Researcher: This site mixes exposed hydrophobic side chains with charged ones across helices and loops, so a binder must cover the greasy parts without stranding polar groups. The target is a PTS EIIA type-2 domain-containing protein from an unclassified Rhizobium, and the binder is a nanobody, each numbered sequentially along its chain.

Target sequence: MLLSDCLPLENVVVNLSASSKRELIGKLTDVAARKTGADAAAILKAITTREELGSTGVGNGVAMPHAAVAGLDASFCMFVRLPKPVEFEAVDDVPVDLVVLVLTPAISQGQNLNVLSCAARRLRDCNVLSAVRTARSAEEVFLVLTNEQVS

Starting nanobody: DVQLVESGGGLVQAGGSLRLSCAASGFTLDDYDMYWGRQAPGKGREWVSGINVLFRTTAYASSVKGRFTISRDNAKNTLYLQMNNLKPEDTALYYCVKAEEIIFFARNLDNAFVYWGQGTQVTVSS

The two are predicted to dock like this:
Amino acid sequence: MLLSDCLPLENVVVNLSASSKRELIGKLTDVAARKTGADAAAILKAITTREELGSTGVGNGVAMPHAAVAGLDASFCMFVRLPKPVEFEAVDDVPVDLVVLVLTPAISQGQNLNVLSCAARRLRDCNVLSAVRTARSAEEVFLVLTNEQVS
Amino acid sequence: DVQLVESGGGLVQAGGSLRLSCAASGFTLDDYDMYWGRQAPGKGREWVSGINVLFRTTAYASSVKGRFTISRDNAKNTLYLQMNNLKPEDTALYYCVKAEEIIFFARNLDNAFVYWGQGTQVTVSS
Repeated sequence: MLLSDCLPLENVVVNLSASSKRELIGKLTDVAARKTGADAAAILKAITTREELGSTGVGNGVAMPHAAVAGLDASFCMFVRLPKPVEFEAVDDVPVDLVVLVLTPAISQGQNLNVLSCAARRLRDCNVLSAVRTARSAEEVFLVLTNEQVS
Repeated sequence: DVQLVESGGGLVQAGGSLRLSCAASGFTLDDYDMYWGRQAPGKGREWVSGINVLFRTTAYASSVKGRFTISRDNAKNTLYLQMNNLKPEDTALYYCVKAEEIIFFARNLDNAFVYWGQGTQVTVSS
């Protein structure tokens, strides 16, 4: 599976800002609800419940919030670049400026792993992180993320 | 069946070093986020170090950063904690911890779905 198989250009967001982890999760929820048609309260509860198990801030300024959501019809992947990093309780204490949100239907919970693995493979490459952070547009971010080789 | 067997603890003088080992069976170590936790006498369990499988990121509690190093040997299916410049405050029962979710590093182990080993005692004399 390639990241291009699950991340469409319209789900690359470069104009979202937040001043706190709570605000960030709320805004991610609102955008995801608009794009999926799923209930915002259900999305928020699912993300928050998963985050309480441990922060999805995985290091190097990257967070990968994810959850299975009741009432979601299809898997949803969204990439977000923040103009200002947000404290996210990440494992390396680095504030987060790059977010991959993955939501799956409750009956397809195992699909989270495939999408998260694809995103992680791209985002652990420091050259990819630098290119995404300096990109001038959502389209440029999308092209950087989806220019990948199957390993 | 998942098993985590810690070893390498003991009595050591302050400034000394120990290497803890955690032999894993029933699963492939490199497929899961793994941690070291500890419990000092009269205290709750404390997160010490972790390694994230997807990002290959390591992280440390501030009290041990620069002194402890987490690593894994996938051929031996074994997790390690190299502890240098040990202090009396490091005295604790040390646990190897496996995440039930294979994706995420949990920093608050009280709220995580994790599997704990039996622990190995480290005692640091002054």

Modeller: Every structure and effect here comes from comparing computed complexes, and none is measured. The nanobody begins with CDR2 against the target helix bearing Leu116, Ala120 and Arg124, and CDR3 reaching target Leu113, His66 and nearby loops. Each mutant is compared with the parent, the best design up to that point.

Researcher: What does p.Ile103Ser do?

Modeller: It is predicted to destabilize the complex. Ile103, in CDR3, rests against target Leu113, and with serine no reliable binding mode emerges. A small polar side chain probably covers that hydrophobic surface poorly. The parent stays.

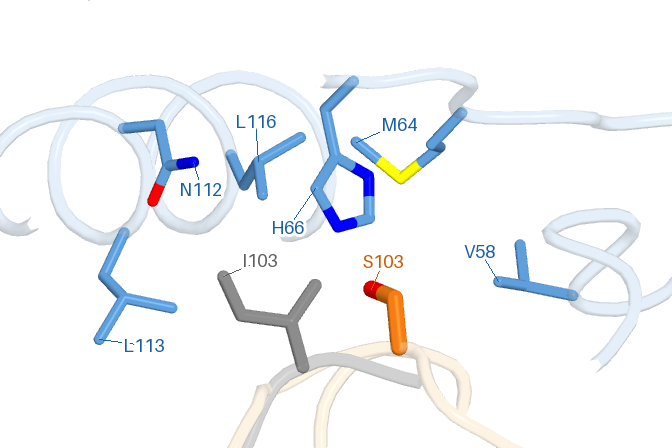
The p.Ile103Ser site near target Leu113 and Leu116, with the old side chain gray, the new one orange and target residues blue. Each close-up shows one of several predicted models, with close polar atoms joined by dashes; some don't hold up in repeat predictions, and the text doesn't count them.

Researcher: And p.Phe55Tyr, in CDR2?

Modeller: The predicted effect is negative. Phe55 nestles among target Val58, Val62, Met64, Ala120, Leu123 and Arg124, whereas the tyrosine mutant cannot be placed with confidence. Only a hydroxyl is added, so I infer that this largely nonpolar pocket lacks either room or a hydrogen-bond partner for it. Phenylalanine is retained.

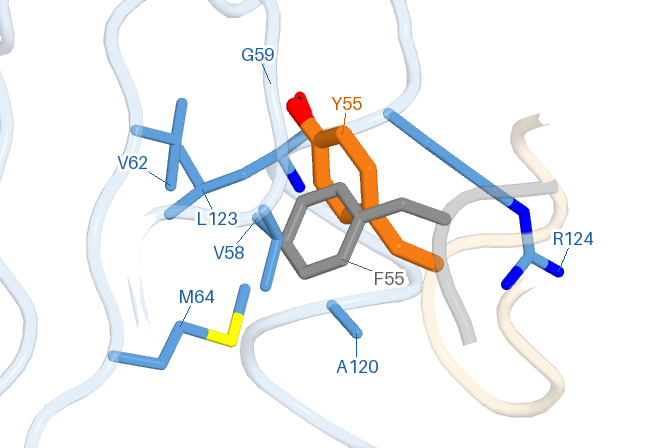
The p.Phe55Tyr substitution with target Val58, Val62, Met64, Ala120, Leu123 and Arg124.

Researcher: How does p.Leu54Lys/p.Thr57Ser/p.Ile103Met/p.Phe105Glu fare?

Modeller: This mutant is predicted to destabilize the complex and is set aside. In the parent, Leu54 lies on target Leu116, Ser117 and Ala120, Thr57 hydrogen-bonds to the backbone of target Val58, and Ile103 and Phe105 cover target Leu113 and Val91, respectively. The mutant's position is uncertain. Putting two charges on hydrophobic contacts could be costly, but no substitution can be blamed individually.

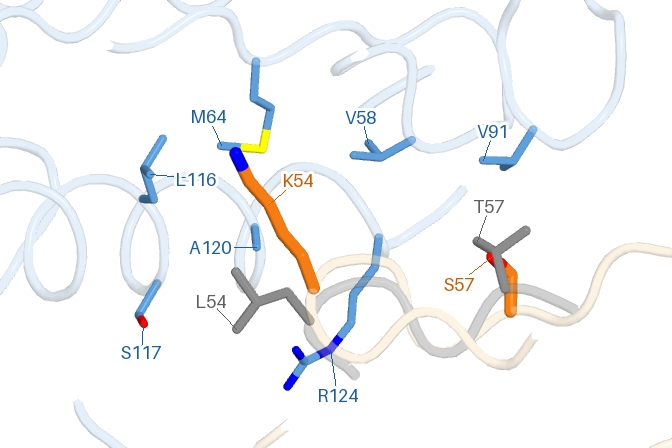
The p.Leu54Lys/p.Thr57Ser substitutions, laid onto the parent's pose, with target Val58, Leu116, Ser117 and Ala120.

Researcher: What about p.Ile103Leu/p.Asn111Arg?

Modeller: The pair is predicted to stabilize the complex and becomes the parent. Residue 103 trades its contact with target Leu113 for a hydrogen bond from its backbone to target Arg50. Neighbouring Ile102 gains a backbone hydrogen bond to target His66 and contact with target Leu116, while the binder's Ala59 loses its packing on target Val91. Arg111 only grazes target Leu53, as asparagine does. Leucine, unbranched at its beta carbon, may let CDR3 settle differently, though the two substitutions cannot be separated.

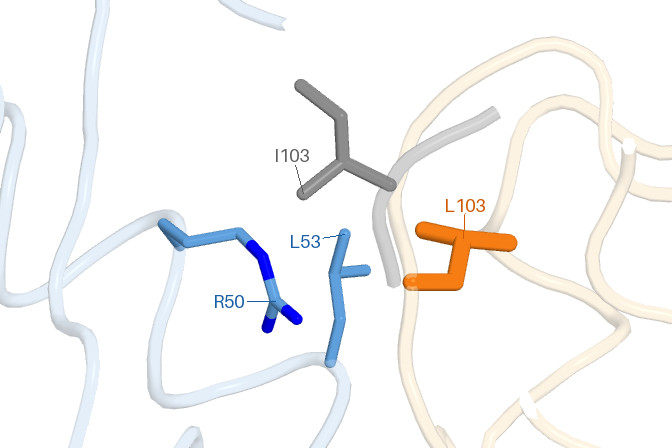
The p.Ile103Leu substitution, with the earlier binder laid onto the mutant's pose, near target Arg50 and Leu53.

Researcher: Does p.Ile102Leu/p.Ala106Thr change anything?

Modeller: Its predicted effect is strongly negative, so the parent stands. Ile102 covers target Leu113 and Leu116 alongside its bond to His66, and Ala106 sits against target Leu53. The mutant has no dependable pose. Altered branching at 102 or extra bulk at 106 might upset the fit of CDR3.

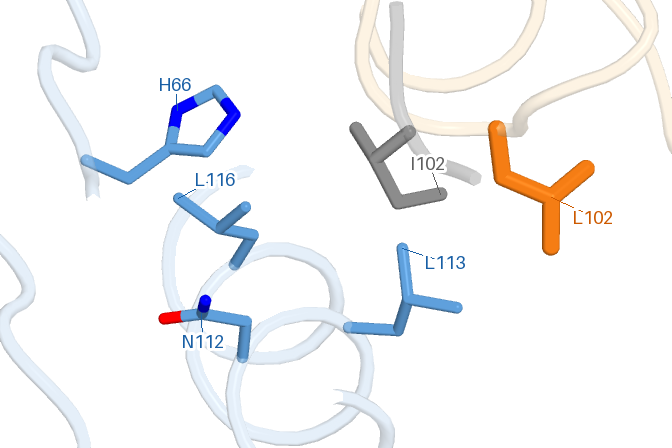
The p.Ile102Leu substitution with target His66, Leu113 and Leu116.

Researcher: What happens with p.Phe104Trp/p.Phe105Leu?

Modeller: It is predicted to destabilize the complex and is dropped. Trp104 meets the same target residues as phenylalanine, Thr56, Val58, Met64 and His66, and Leu105 still reaches target Val91. However, Ile102 comes away from target Leu116. The larger ring may displace the loop, or leucine may cover Val91 less well.

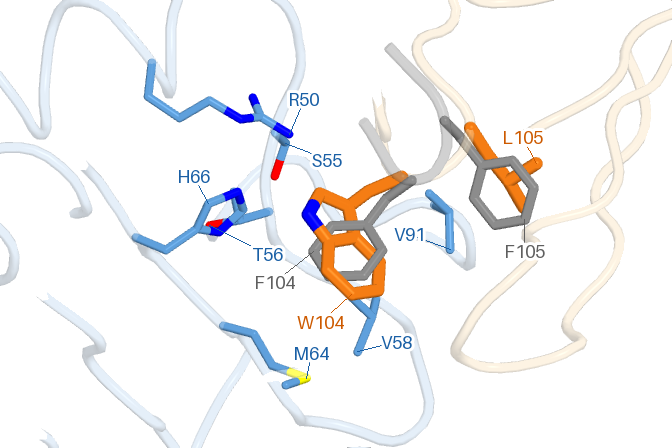
The p.Phe104Trp/p.Phe105Leu substitutions with target Thr56, Val58, Met64, His66 and Val91.

Researcher: And p.Arg56Ile/p.Ala59Arg/p.Phe104Ile/p.Phe105Leu?

Modeller: The predicted effect is large and negative, leaving the parent in place. The mutant removes the binder's Arg56 from beside the like-charged target Arg124, but also puts a long cation at 59, where alanine brushes target Val91, and replaces both adjacent CDR3 rings. No convincing pose remains to show which change matters.

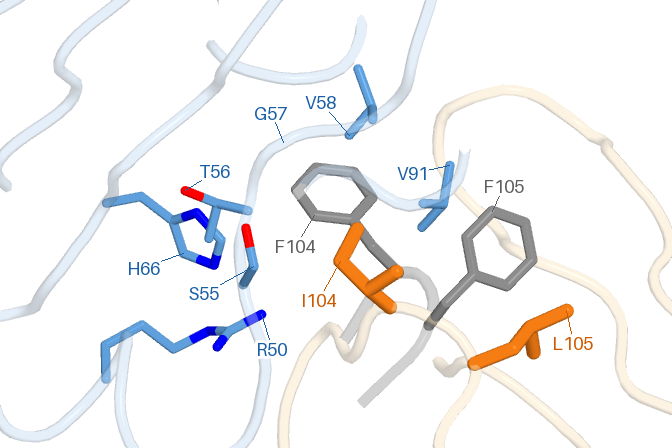
The p.Phe104Ile/p.Phe105Leu substitutions with target Thr56, Val58, His66 and Val91.

Researcher: What does p.Leu54Ile do alone?

Modeller: It is predicted to destabilize the complex. The parent's Leu54 lies on target Leu116 and Ser117, with its backbone hydrogen-bonded to target Arg124. Isoleucine keeps that bond and Leu116 but exchanges Ser117 for target Leu113. Since the two side chains are isomers, shape is the likely issue on this helix. Leucine stays.

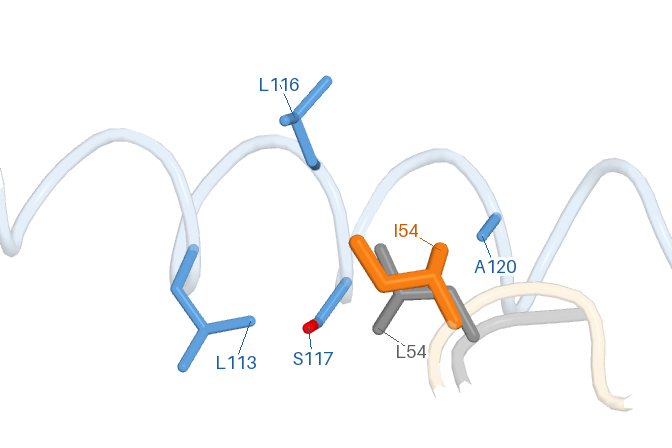
The p.Leu54Ile substitution with target Leu113, Leu116, Ser117 and Ala120.

Researcher: How about p.Leu54Ser/p.Phe105Ile?

Modeller: This pair is predicted to destabilize the complex greatly and is not kept. Its placement on the target is unresolved. Serine offers little to cover target Leu116, and isoleucine presents a smaller surface than phenylalanine to target Val91, so two hydrophobic contacts plausibly weaken together.

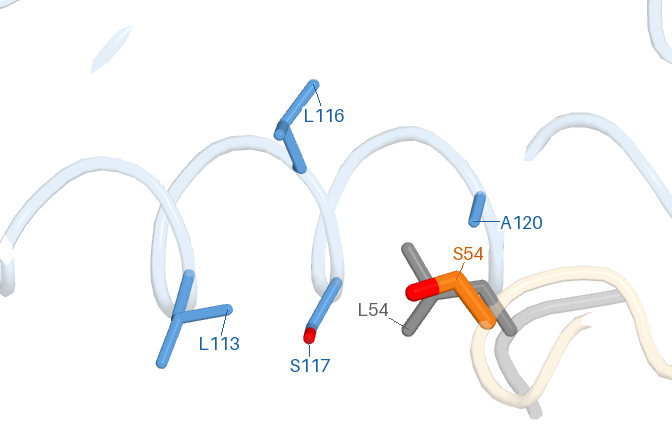
The p.Leu54Ser substitution with target Leu113, Leu116, Ser117 and Ala120.

Researcher: What is the effect of p.Phe105Met/p.Ala106Pro?

Modeller: The prediction is strongly negative, and the parent is unchanged. Met105 and Pro106 now only skim target Val91 and Leu53, respectively. The binder also loses the bond from Leu103 to target Arg50, the contact of Phe104 with target Met64, and the backbone pairing of Asn108 with target Leu53. Such widespread losses suggest a distorted CDR3, perhaps because proline restricts the backbone, although methionine may contribute.

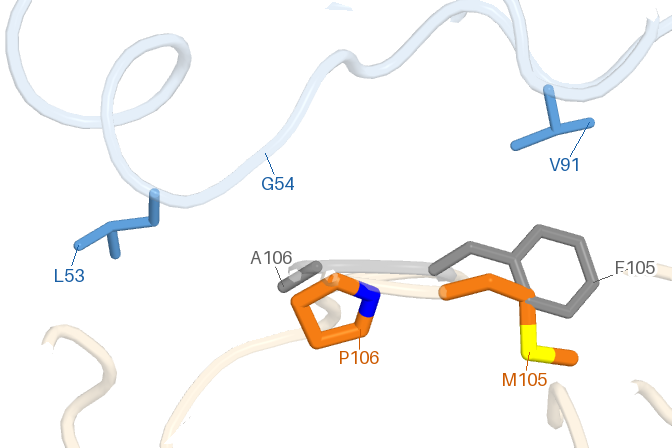
The p.Phe105Met/p.Ala106Pro substitutions with target Leu53, Gly54 and Val91.

Researcher: And p.Arg111Tyr/p.Phe113Glu, further along CDR3?

Modeller: They are predicted to destabilize the complex and are discarded. Tyr111 loses arginine's marginal contact with target Leu53, and the binder's residue 113 has no lasting target contact in either form. Yet Ile102 loses both its bond to target His66 and its hold on target Leu116. These outlying positions may therefore influence how the loop is presented.

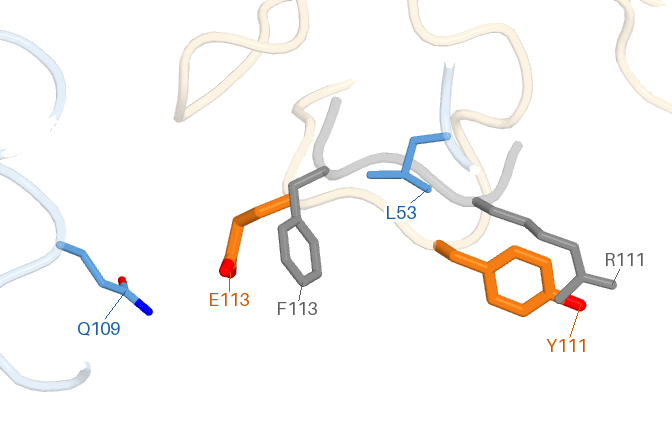
The p.Arg111Tyr/p.Phe113Glu substitutions with target Leu53 and Gln109.

Researcher: What comes of p.Leu54Trp/p.Arg56Glu?

Modeller: The predicted effect is negative, so neither is adopted. Glu56 removes the like-charge pairing with target Arg124, but forms no stable salt bridge or other contact. Trp54 lies on target Ser117 and Ala120, giving up Leu116 and the backbone bond to Arg124. Those losses may outweigh any electrostatic relief.

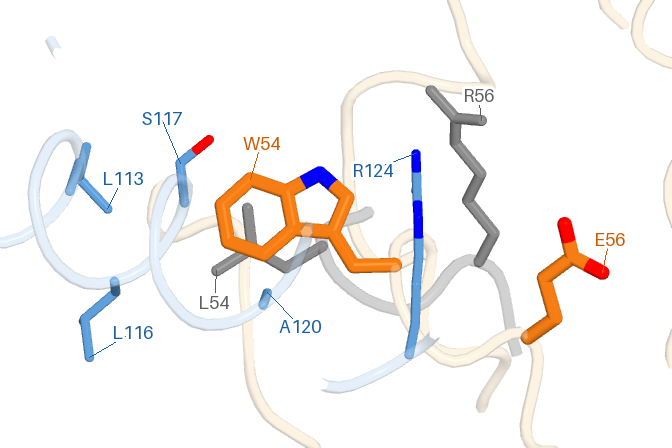
The p.Leu54Trp/p.Arg56Glu substitutions with target Leu116, Ser117, Ala120 and Arg124.

Researcher: How does p.Leu54Val/p.Arg56Asn/p.Phe105Gly/p.Asn108Ala compare?

Modeller: It is predicted to destabilize the complex severely, and the parent remains. Residue 56 loses its charge beside target Arg124, while the side chains facing target Leu116, Val91 and Leu53 all shrink. No trustworthy pose results. Lost packing and added flexibility from glycine are reasonable suspects.

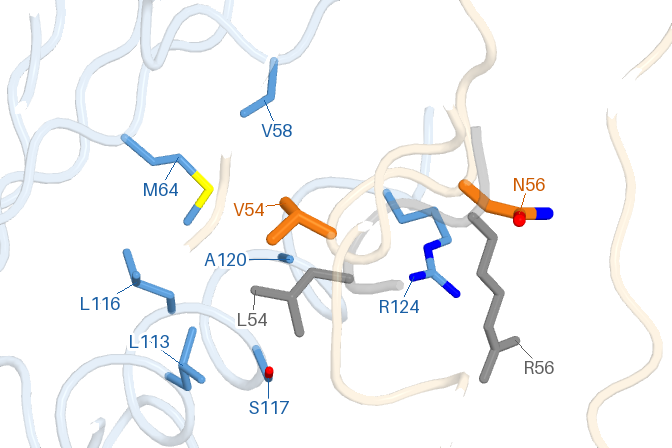
The p.Leu54Val/p.Arg56Asn substitutions with target Leu116, Ser117, Ala120 and Arg124.

Researcher: What about p.Phe104Leu by itself?

Modeller: It is predicted to stabilize the complex and is carried forward. Leu104 keeps target Thr56, Val58 and His66 but lets go of Met64, while the binder's Ala59 regains target Val91. An aromatic ring is thus dispensable here, and the smaller side chain may let the binder seat better. The earlier isoleucine came with other substitutions, so it says little about this position alone.

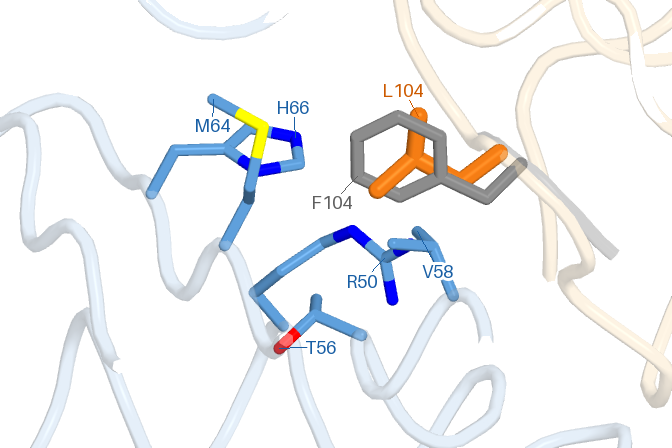
The p.Phe104Leu substitution with target Thr56, Val58, Met64 and His66.

Researcher: And p.Asp31Glu/p.Thr57Asn/p.Glu100Gln/p.Phe113Arg?

Modeller: The predicted effect is strongly positive, and this mutant becomes the parent. Thr57 has only a glancing contact with target Val58 by this stage, and Asn57 restores a hydrogen bond to that residue's backbone, perhaps through the longer reach of its amide. Binder positions 31, in CDR1, and 100 and 113, in CDR3, make no persistent target contact before or after. The bond is the visible gain, but changes in charge or loop shape could share the credit.

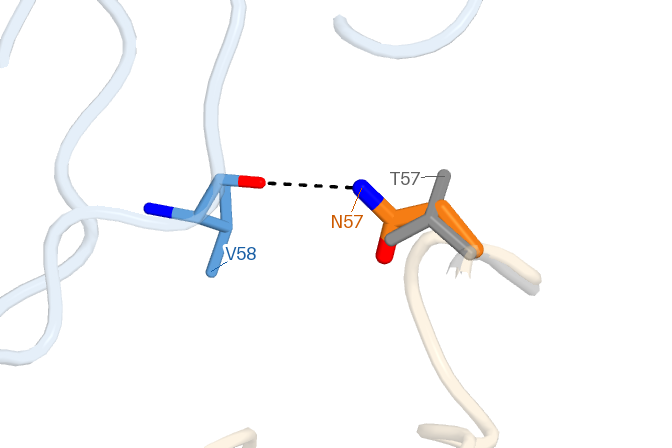
The p.Thr57Asn substitution with target Val58.

Researcher: Which design comes out best overall?

Modeller: The one carrying p.Asp31Glu/p.Thr57Asn/p.Glu100Gln/p.Ile103Leu/p.Phe104Leu/p.Asn111Arg/p.Phe113Arg. It is predicted to form a far more stable complex than the starting nanobody, with a confidently modelled interface.

Final sequence: DVQLVESGGGLVQAGGSLRLSCAASGFTLDEYDMYWGRQAPGKGREWVSGINVLFRNTAYASSVKGRFTISRDNAKNTLYLQMNNLKPEDTALYYCVKAQEILLFARNLDRARVYWGQGTQVTVSS

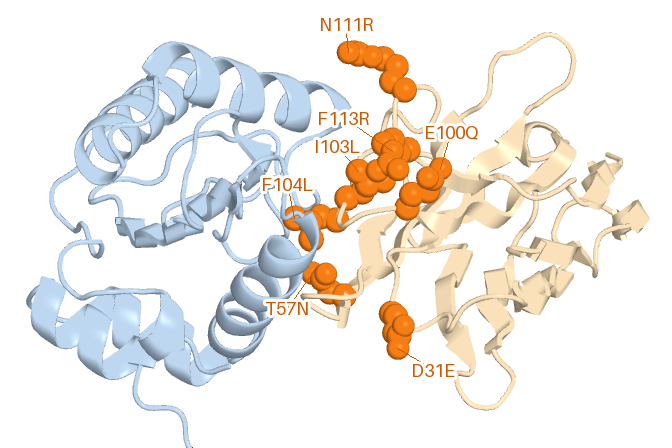
The whole final complex, with the target pale blue, the binder pale orange and side chains that differ from the start as orange spheres.

Researcher: So what does this target want from a binder?

Modeller: The predictions favor closely fitted hydrophobic side chains supported by hydrogen bonds involving the backbone. In CDR2, that means Phe55 in the nonpolar pocket, Leu54 on the helix at target Leu116, and Asn57 bonding to target Val58. In CDR3, they favor Ile102 over target Leu113 and Leu116, leucines at 103 and 104, Phe105 on target Val91 and a small Ala106, with the loop's backbone bonded to target Arg50, Leu53 and His66. Of these, only positions 54, 55, 103 and 104 are probed singly, so the other preferences are less certain.

The predictions argue against a hydroxyl on the ring at 55, serine at 103, beta-branching at 54 and, more tentatively, proline at 106 or charges on the hydrophobic contacts. Every mutant replacing Phe105 or Arg56 fares worse, though always alongside other substitutions, so even the like charges of binder Arg56 and target Arg124 do not justify giving up nearby packing.